# Changing a minibinder against a Thermus scotoductus protein

The target is an adhesin domain-containing protein from Thermus scotoductus.

Target sequence: MWSPWWDPGAGKRRHEELLLEAEGGGVVLEGGIPVYRVSLGEGRLRVPEGAEVLLLAKGSHVELAGVLLKGRALGANLEGDGLLGLDLALSGGNLEAGLFLRDGEHRLEVRAGNAELRFLPGSDLEVEAQVRLGGLEVAGPWRQVAAPGGRRWSLGEGKAKLGARVAMGNLELEA

Starting binder sequence: MMRLKRKYISENGAEITITIRENEKEPGEIKSVNYEIESETDVDYDEVIEFGEEVAEEFRRLSQ

Backbone model:
């Protein structure tokens, strides 16, 4: 019985935000083992399921799975699978993401580019979508929410909120 | 069915091409906007968007 002492702070650990900086090349990030800070031109990393990832990407192709994604990307192609959250600003490039949103507030801002958002079964959200210059396509069992401008759709009870805006380019919401 | 394609060479020498396609079901409305950039230097996406707005204005004028 040499370790009977319980650290009273052990259950109070905070989730740490992973900073990922990517410039050039391809990066694949999957839920798995914690990683605190990584700079990659190319490679594969594993992080915990549900980790918050702060992405700073430039001129790169990045694949992420099972994380809450936030940050900024410039001239980048991003692929997400089973993302649990989104708070992303993309300036030039493309986002193709499978999302599973059930709570919280989420945001996507695209200045110039394309975003294809695929909402996994069981997602529970209300999305407000705006495309200033380009096309908006909404496909699947969405319910359109009465609102000025008619730019809101929901799945489930609308518990999560997503604001998606594209200044120039195309937005697709698929469920 | 109108398709408008225009090219601009930025101050940094970036070659920006924008293509706007008309919505088949709603004449005069935009279905999609795509851009292509050829550049050896960093791209100013505010400039890309500004050019896109100019092409869109031309698209609307031509679709009257």
């Amino acid at each position: 019985m040499w370790s009977p002492w319980w650290d009273p702070g052990a259950g109070k650990r905070r989730h740490e935000e992973l900073l990922l900086e990517a410039e050039g090349g391809g990066v694949v990030l999957e839920g798995g083992i914690p990683v605190y800070r990584v700079s990659l031109g190319e490679g594969r990393l594993r992080v915990p399921e549900g980790a918050e990832v702060l992405l700073l990407a430039k001129g790169s192709h990045v694949e992420l799975a099972g994380v809450l994604l936030k940050g900024r990307a410039l001239g980048a192609n991003l692929e997400g699978d089973g993302l649990l959250g989104l708070d992303l600003a993309l300036s030039g490039g493309n986002l193709e993401a499978g999302l599973f949103l059930r709570d919280g507030e989420h945001r996507l801002e695209v200045r110039a580019g394309n975003a294809e958002l695929r909402f996994l079964p069981g997602s529970d959200l209300e999305v407000e979508a705006q495309v200033r210059l380009g096309g908006l396509e909404v496909a699947g069992p969405w319910r359109q929410v009465a609102a000025p401008g008619g730019r809101r759709w929901s799945l489930g009870e609308g518990k999560a909120k997503l604001g998606a805006r594209v200044a120039m380019g195309n937005l697709e919401l698929e469920a | 069915m109108m398709r408008l394609k225009r090219k601009y060479i930025s101050e940094n020498g970036a070659e920006i091409t924008i293509t706007i396609r008309e919505n088949e079901k709603e004449p005069g409305e935009i279905k999609s906007v795509n851009y292509e950039i050829e550049s050896e230097t960093d791209v100013d996406y505010d400039e890309v968007i500004e050019f896109g707005e100019e092409v869109a204005e031309e698209f609307r004028r031509l679709s009257q």

Every structure and binding effect described here is computed, not measured.

Variant 1. With D42L and Y45I, the design is expected to be a much weaker binder than the starting sequence. The binder's loop residue Asp42 forms a salt bridge with target Lys58, while Tyr45, on its helix, rests against target Leu74, Ser91 and Gly92. The variant cannot be placed reliably on the target; losing the charge, the broad ring or both may be responsible.

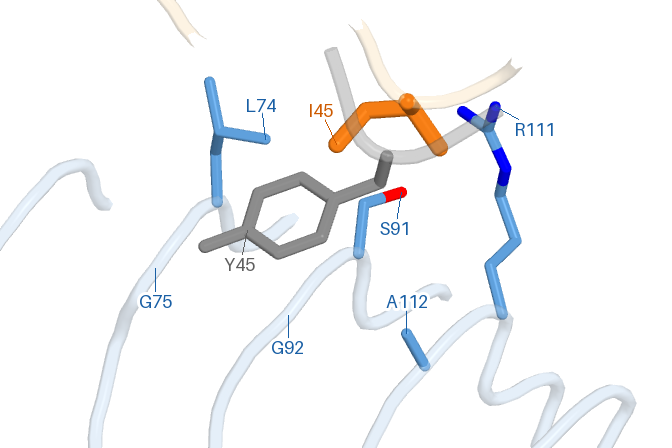
Y45I overlaid on the parent's pose near target Leu74, Ser91 and Gly92, with the old side chain gray, the new one orange and target residues blue. The close-ups each come from a single predicted structure, whose polar contacts are dashed; the description keeps to bonds found in a majority of the models.

Variant 2. I30E and Y35D are expected to give a far weaker binder. In the parent sequence, loop residue Ile30 touches target Gly134. Tyr35, on the binder's third strand, lies against target Ala112 and Met168 and hydrogen-bonds to the backbone of target Gly93 and Ala112. No dependable pose emerges, plausibly because these uncharged surfaces offer acidic groups little compensation for shedding water.

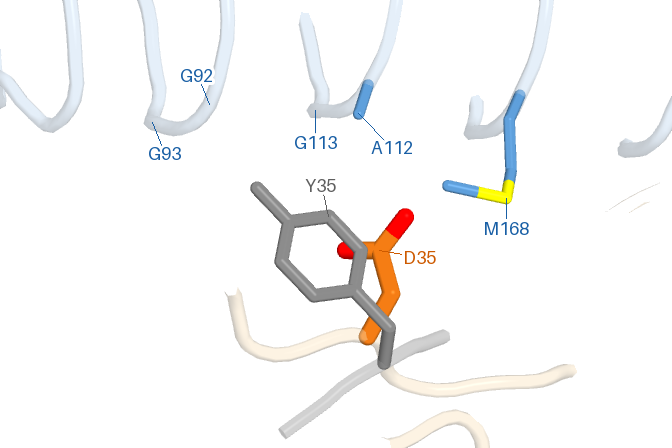
Y35D beside target Gly93, Ala112 and Met168.

Variant 3. Combining M1G and K31G yields what is expected to be a stronger binder, and it becomes the parent sequence. Binder position 1 makes no lasting contact before or after, and position 31, on the third strand, only grazes target Gly134, Gly135 and Asn170 either way. The contacts do not explain the gain.

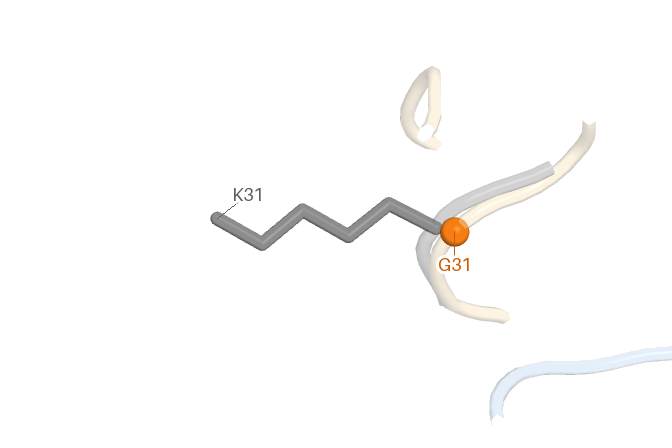
K31G, with no target residue near enough to draw.

Variant 4. The design carrying V33A and E53N is expected to be a weaker binder. On the binder's third strand, Ala33 keeps valine's contact with target Leu133 and its backbone hydrogen bond to target Asn170, but loses the packing against target Gly134 and Met168. On the helix, Asn53 gives up the salt bridge to target Arg132. Binder Ile30 now reaches target Leu133, apparently without making up the difference.

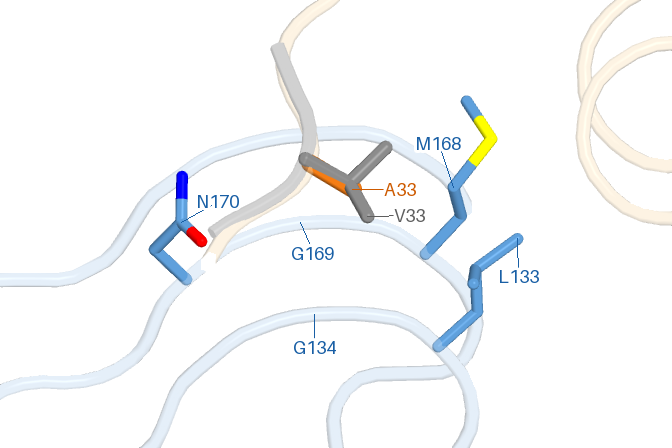
V33A beside target Leu133, Gly134, Met168 and Asn170.

Variant 5. G31K plus Y35F is expected to make a much weaker binder. One change restores the starting lysine at the edge of the interface, and the other removes the hydroxyl that bonds to the target backbone. Without a trustworthy model of the complex, the cause of so large a drop is unclear.

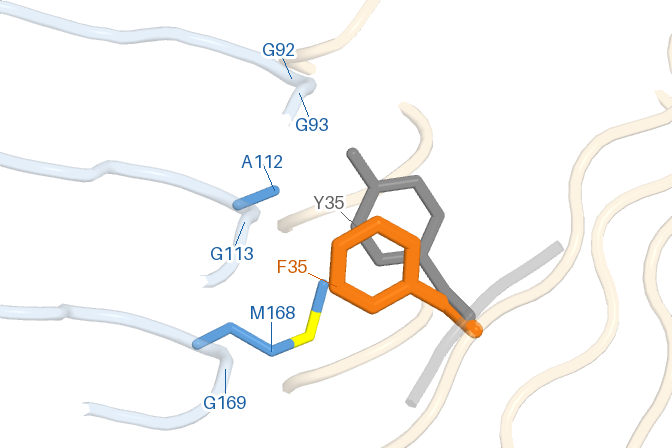
Y35F near target Gly93, Ala112 and Met168.

Variant 6. After D42Q, E53I and A56I, a far weaker binder is expected, and its placement is uncertain. The changes remove the charges that pair with target Lys58 and Arg132, and enlarge a helix residue that sits against target Leu133. Lost attraction and crowding could both contribute.

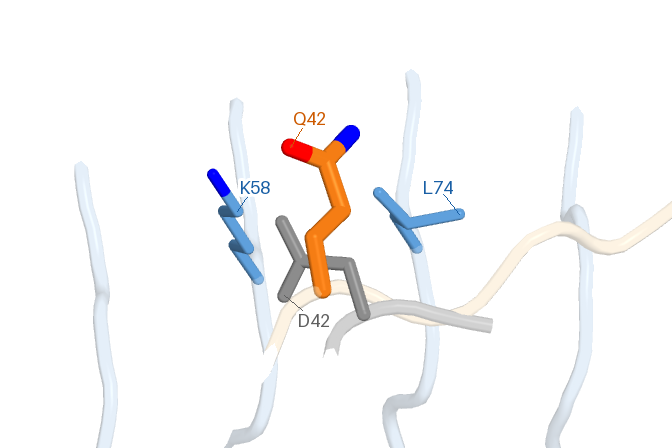
D42Q with target Lys58 and Leu74.

Variant 7. I20F, V33A and I49M together are expected to produce a stronger binder, and all are carried forward. On the binder's second strand, Phe20 reaches target Leu133 and Met168, where isoleucine has no persistent contact. On the helix, flexible Met49 keeps target Arg111 and Ala112 and adds Ala167 and Met168. Binder Ala33 shifts its packing to target Gly169 while retaining the backbone hydrogen bond. Alanine may suit this setting better than that of variant 4 because larger side chains now cover the nonpolar surface it leaves open.

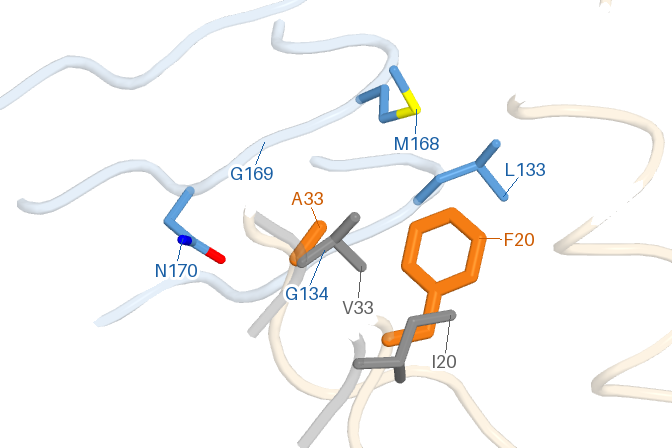
V33A and I20F around target Leu133, Met168 and Gly169.

Variant 8. A33H alone is expected to make the design a much weaker binder. The parent's Ala33 sits close against target Gly169, with its backbone bonded to target Asn170. The variant finds no convincing pose, which suggests that an imidazole ring does not fit where the strands meet.

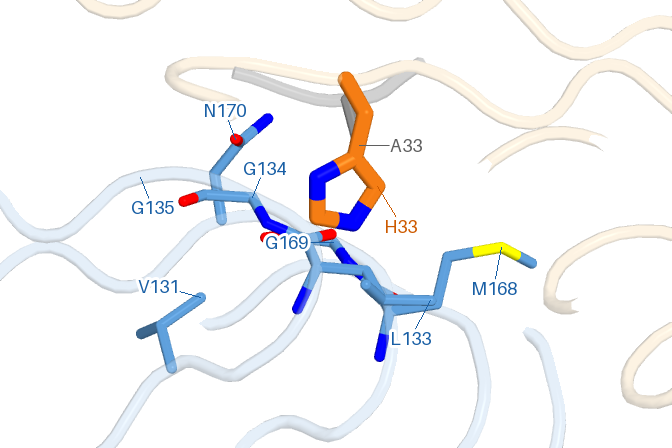
A33H overlaid on the parent's pose near target Leu133, Gly169 and Asn170.

Variant 9. Pairing Y35F with Y45V is expected to give a weaker binder. Binder Phe35 loses the hydrogen bonds to the target backbone, although it adds contact with target Met168. Binder Val45 touches target Ser91 and Arg111 but no longer covers Leu74, Gly75 or Gly92. Valine may be too short for this patch, though the changes are not tested separately.

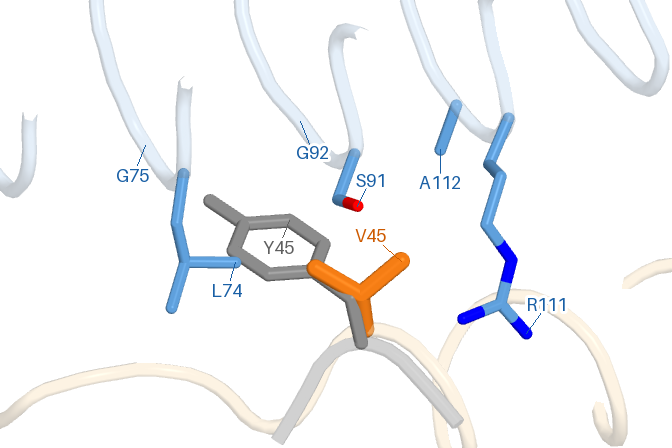
Y45V near target Leu74, Ser91, Gly92 and Arg111.

Variant 10. With G31E, A33I and Y45F, the expectation is a far weaker binder, and no reliable complex is predicted. In this model of the parent, Gly31 shares a backbone hydrogen bond with target Gly135, and binder Ala33 rests on target Gly169. Larger side chains could disturb that close approach, and the missing hydroxyl at binder position 45 may also matter.

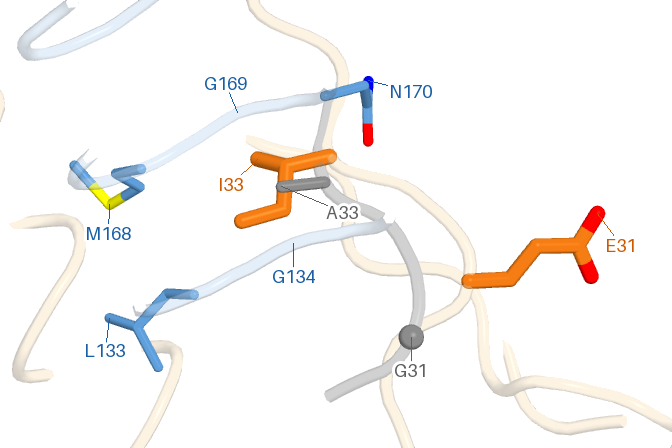
A33I and G31E beside target Gly134, Gly169 and Asn170.

Variant 11. The Y35I design is expected to be a stronger binder and becomes the parent sequence. Binder Ile35 stays against target Ala112, trades target Gly113 for Met168, and gives up tyrosine's hydrogen bonds, which are therefore dispensable here. Phenylalanine also reaches target Met168 in variant 9, so the advantage may lie in isoleucine's compact shape and its preference for strands.

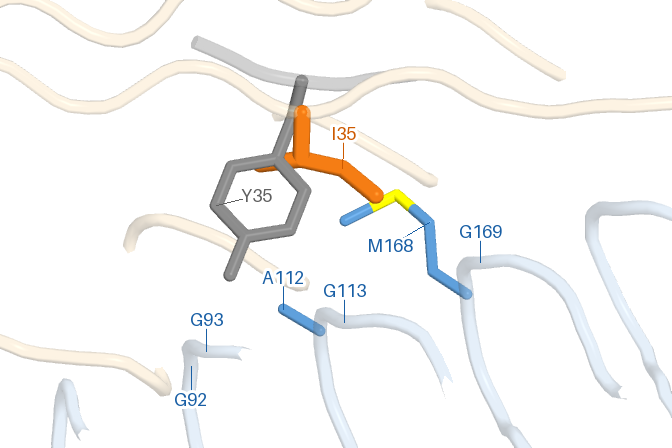
Y35I with target Ala112, Gly113 and Met168.

Variant 12. Y45F, E53V and A56P, all on the binder's helix, are expected to leave a much weaker binder. They remove a hydroxyl from the ring beside target Ser91, the charge facing target Arg132, and the alanine against target Leu133. Proline also tends to disrupt helices, but with the pose unresolved, no single cause can be assigned.

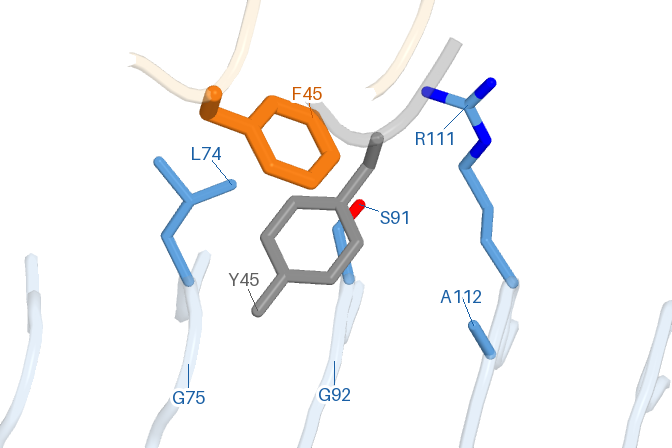
Y45F overlaid on the parent's pose near target Leu74, Ser91 and Gly92.

Variant 13. Introducing I35R, D42F and E53D is expected to result in a far weaker binder, with no settled position on the target. Arginine brings charge to the nonpolar site at target Ala112 and Met168, phenylalanine cannot form the salt bridge to target Lys58, and aspartate may fall short of target Arg132. Any of these could contribute.

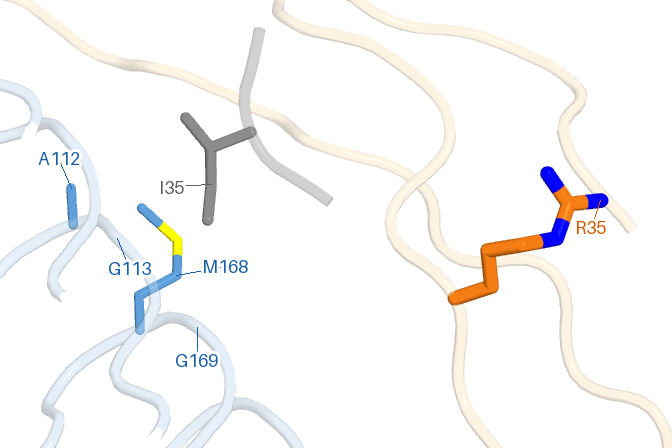
I35R overlaid on the parent's pose near target Ala112 and Met168.

Variant 14. A33V and M49I restore two starting residues, and the result is expected to be a weaker binder. Binder Val33 gains contact with target Gly134 and Met168, but binder Phe20 loses its hold on that methionine. Binder Ile49 exchanges target Arg111 and Ala167 for Ala112. Valine may compete with the ring for space, suggesting that the changes of variant 7 work as a set.

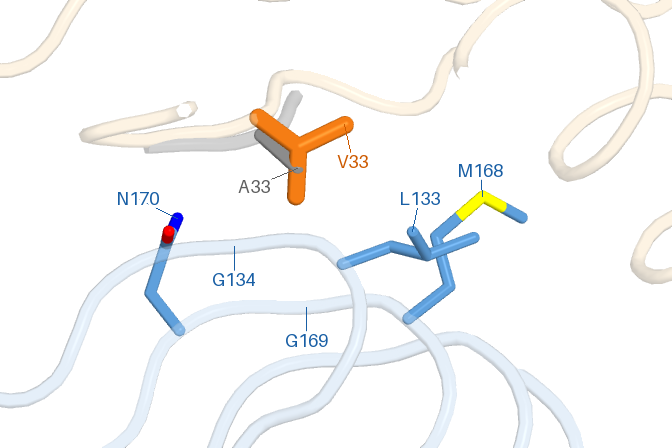
A33V beside target Gly134, Met168 and Gly169.

Variant 15. The combination of G31T, S32V and M49Y is expected to be a much weaker binder. New contacts do appear: binder Tyr49 reaches target Leu133, and binder Lys25 forms a salt bridge with target Glu137, while Thr31 remains at the binder's margin. However, the packing against target Gly169 and the backbone bond to target Asn170 pass from binder Ala33 to Val32. This suggests that the strand slips out of alignment, at a cost the added contacts do not repay.

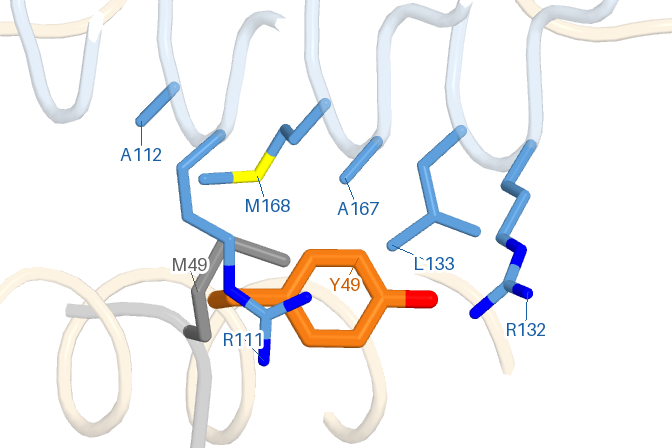
M49Y among target Arg111, Leu133, Ala167 and Met168.

Variant 16. From F20L and Y45K, a far weaker binder is expected. The changes remove the rings covering target Leu133 and Met168 on one side and target Leu74, Ser91 and Gly92 on the other. The bound arrangement is uncertain, but poorer packing and a new positive charge near a basic target surface are plausible causes.

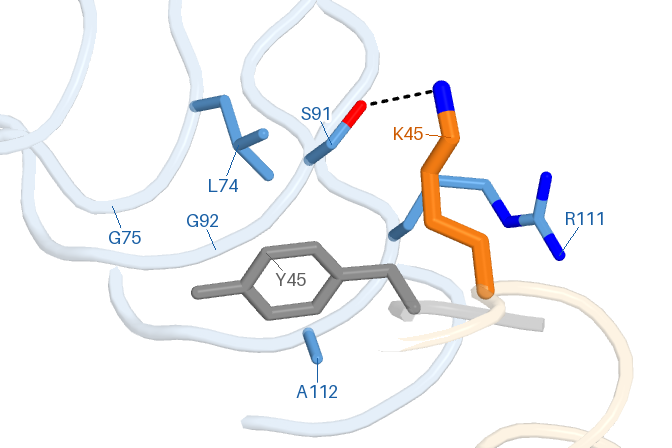
Y45K near target Leu74, Ser91 and Arg111.

Variant 17. E11K is expected to give a comparable binder, and the parent sequence is kept. Neither side chain at this binder loop position stays in contact with the target, which probably explains why reversing the charge matters so little.

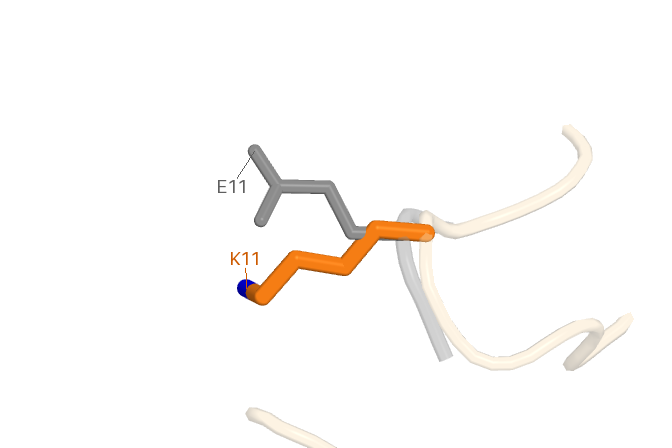
E11K, with no target residue near enough to draw.

The best design carries M1G, I20F, K31G, V33A, Y35I and I49M. Its interface is modelled with confidence, and it is expected to be a much stronger binder than the starting design.

Final sequence: GMRLKRKYISENGAEITITFRENEKEPGEIGSANIEIESETDVDYDEVMEFGEEVAEEFRRLSQ

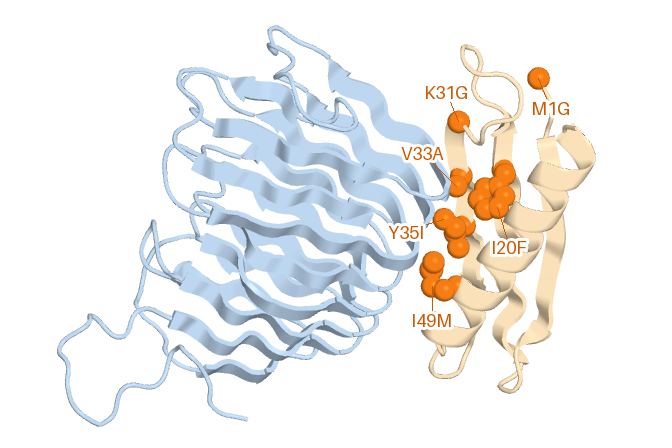
The final complex, with the target pale blue, the binder pale orange and side chains that differ from the start as orange spheres.

The predictions favor a binder that covers target Leu133 and Met168 with closely fitted nonpolar side chains. On the binder, that means aromatic Phe20, small Ala33 and flexible Met49 as a group, with branched Ile35 and support from Ile18, Ile30 and Ala56. The backbone of binder position 33 should stay bonded to target Asn170. Glycine at binder position 31 accompanies a predicted gain, although its own contribution is unresolved.

Around this core, the favored designs keep Tyr45 against target Leu74, Ser91 and Gly92, and present acidic Asp42, Asp46 and Glu53 to target Lys58, Arg111 and Arg132, respectively. The evidence here is less direct, since Asp46 is never varied and the others change only in combinations. The predictions argue most clearly against histidine at binder position 33. More tentatively, they discourage other bulky residues there, charge at 35, loss of the rings at 20 and 45, removal of the salt bridges, proline in the helix, and changes that shift the third strand along the target.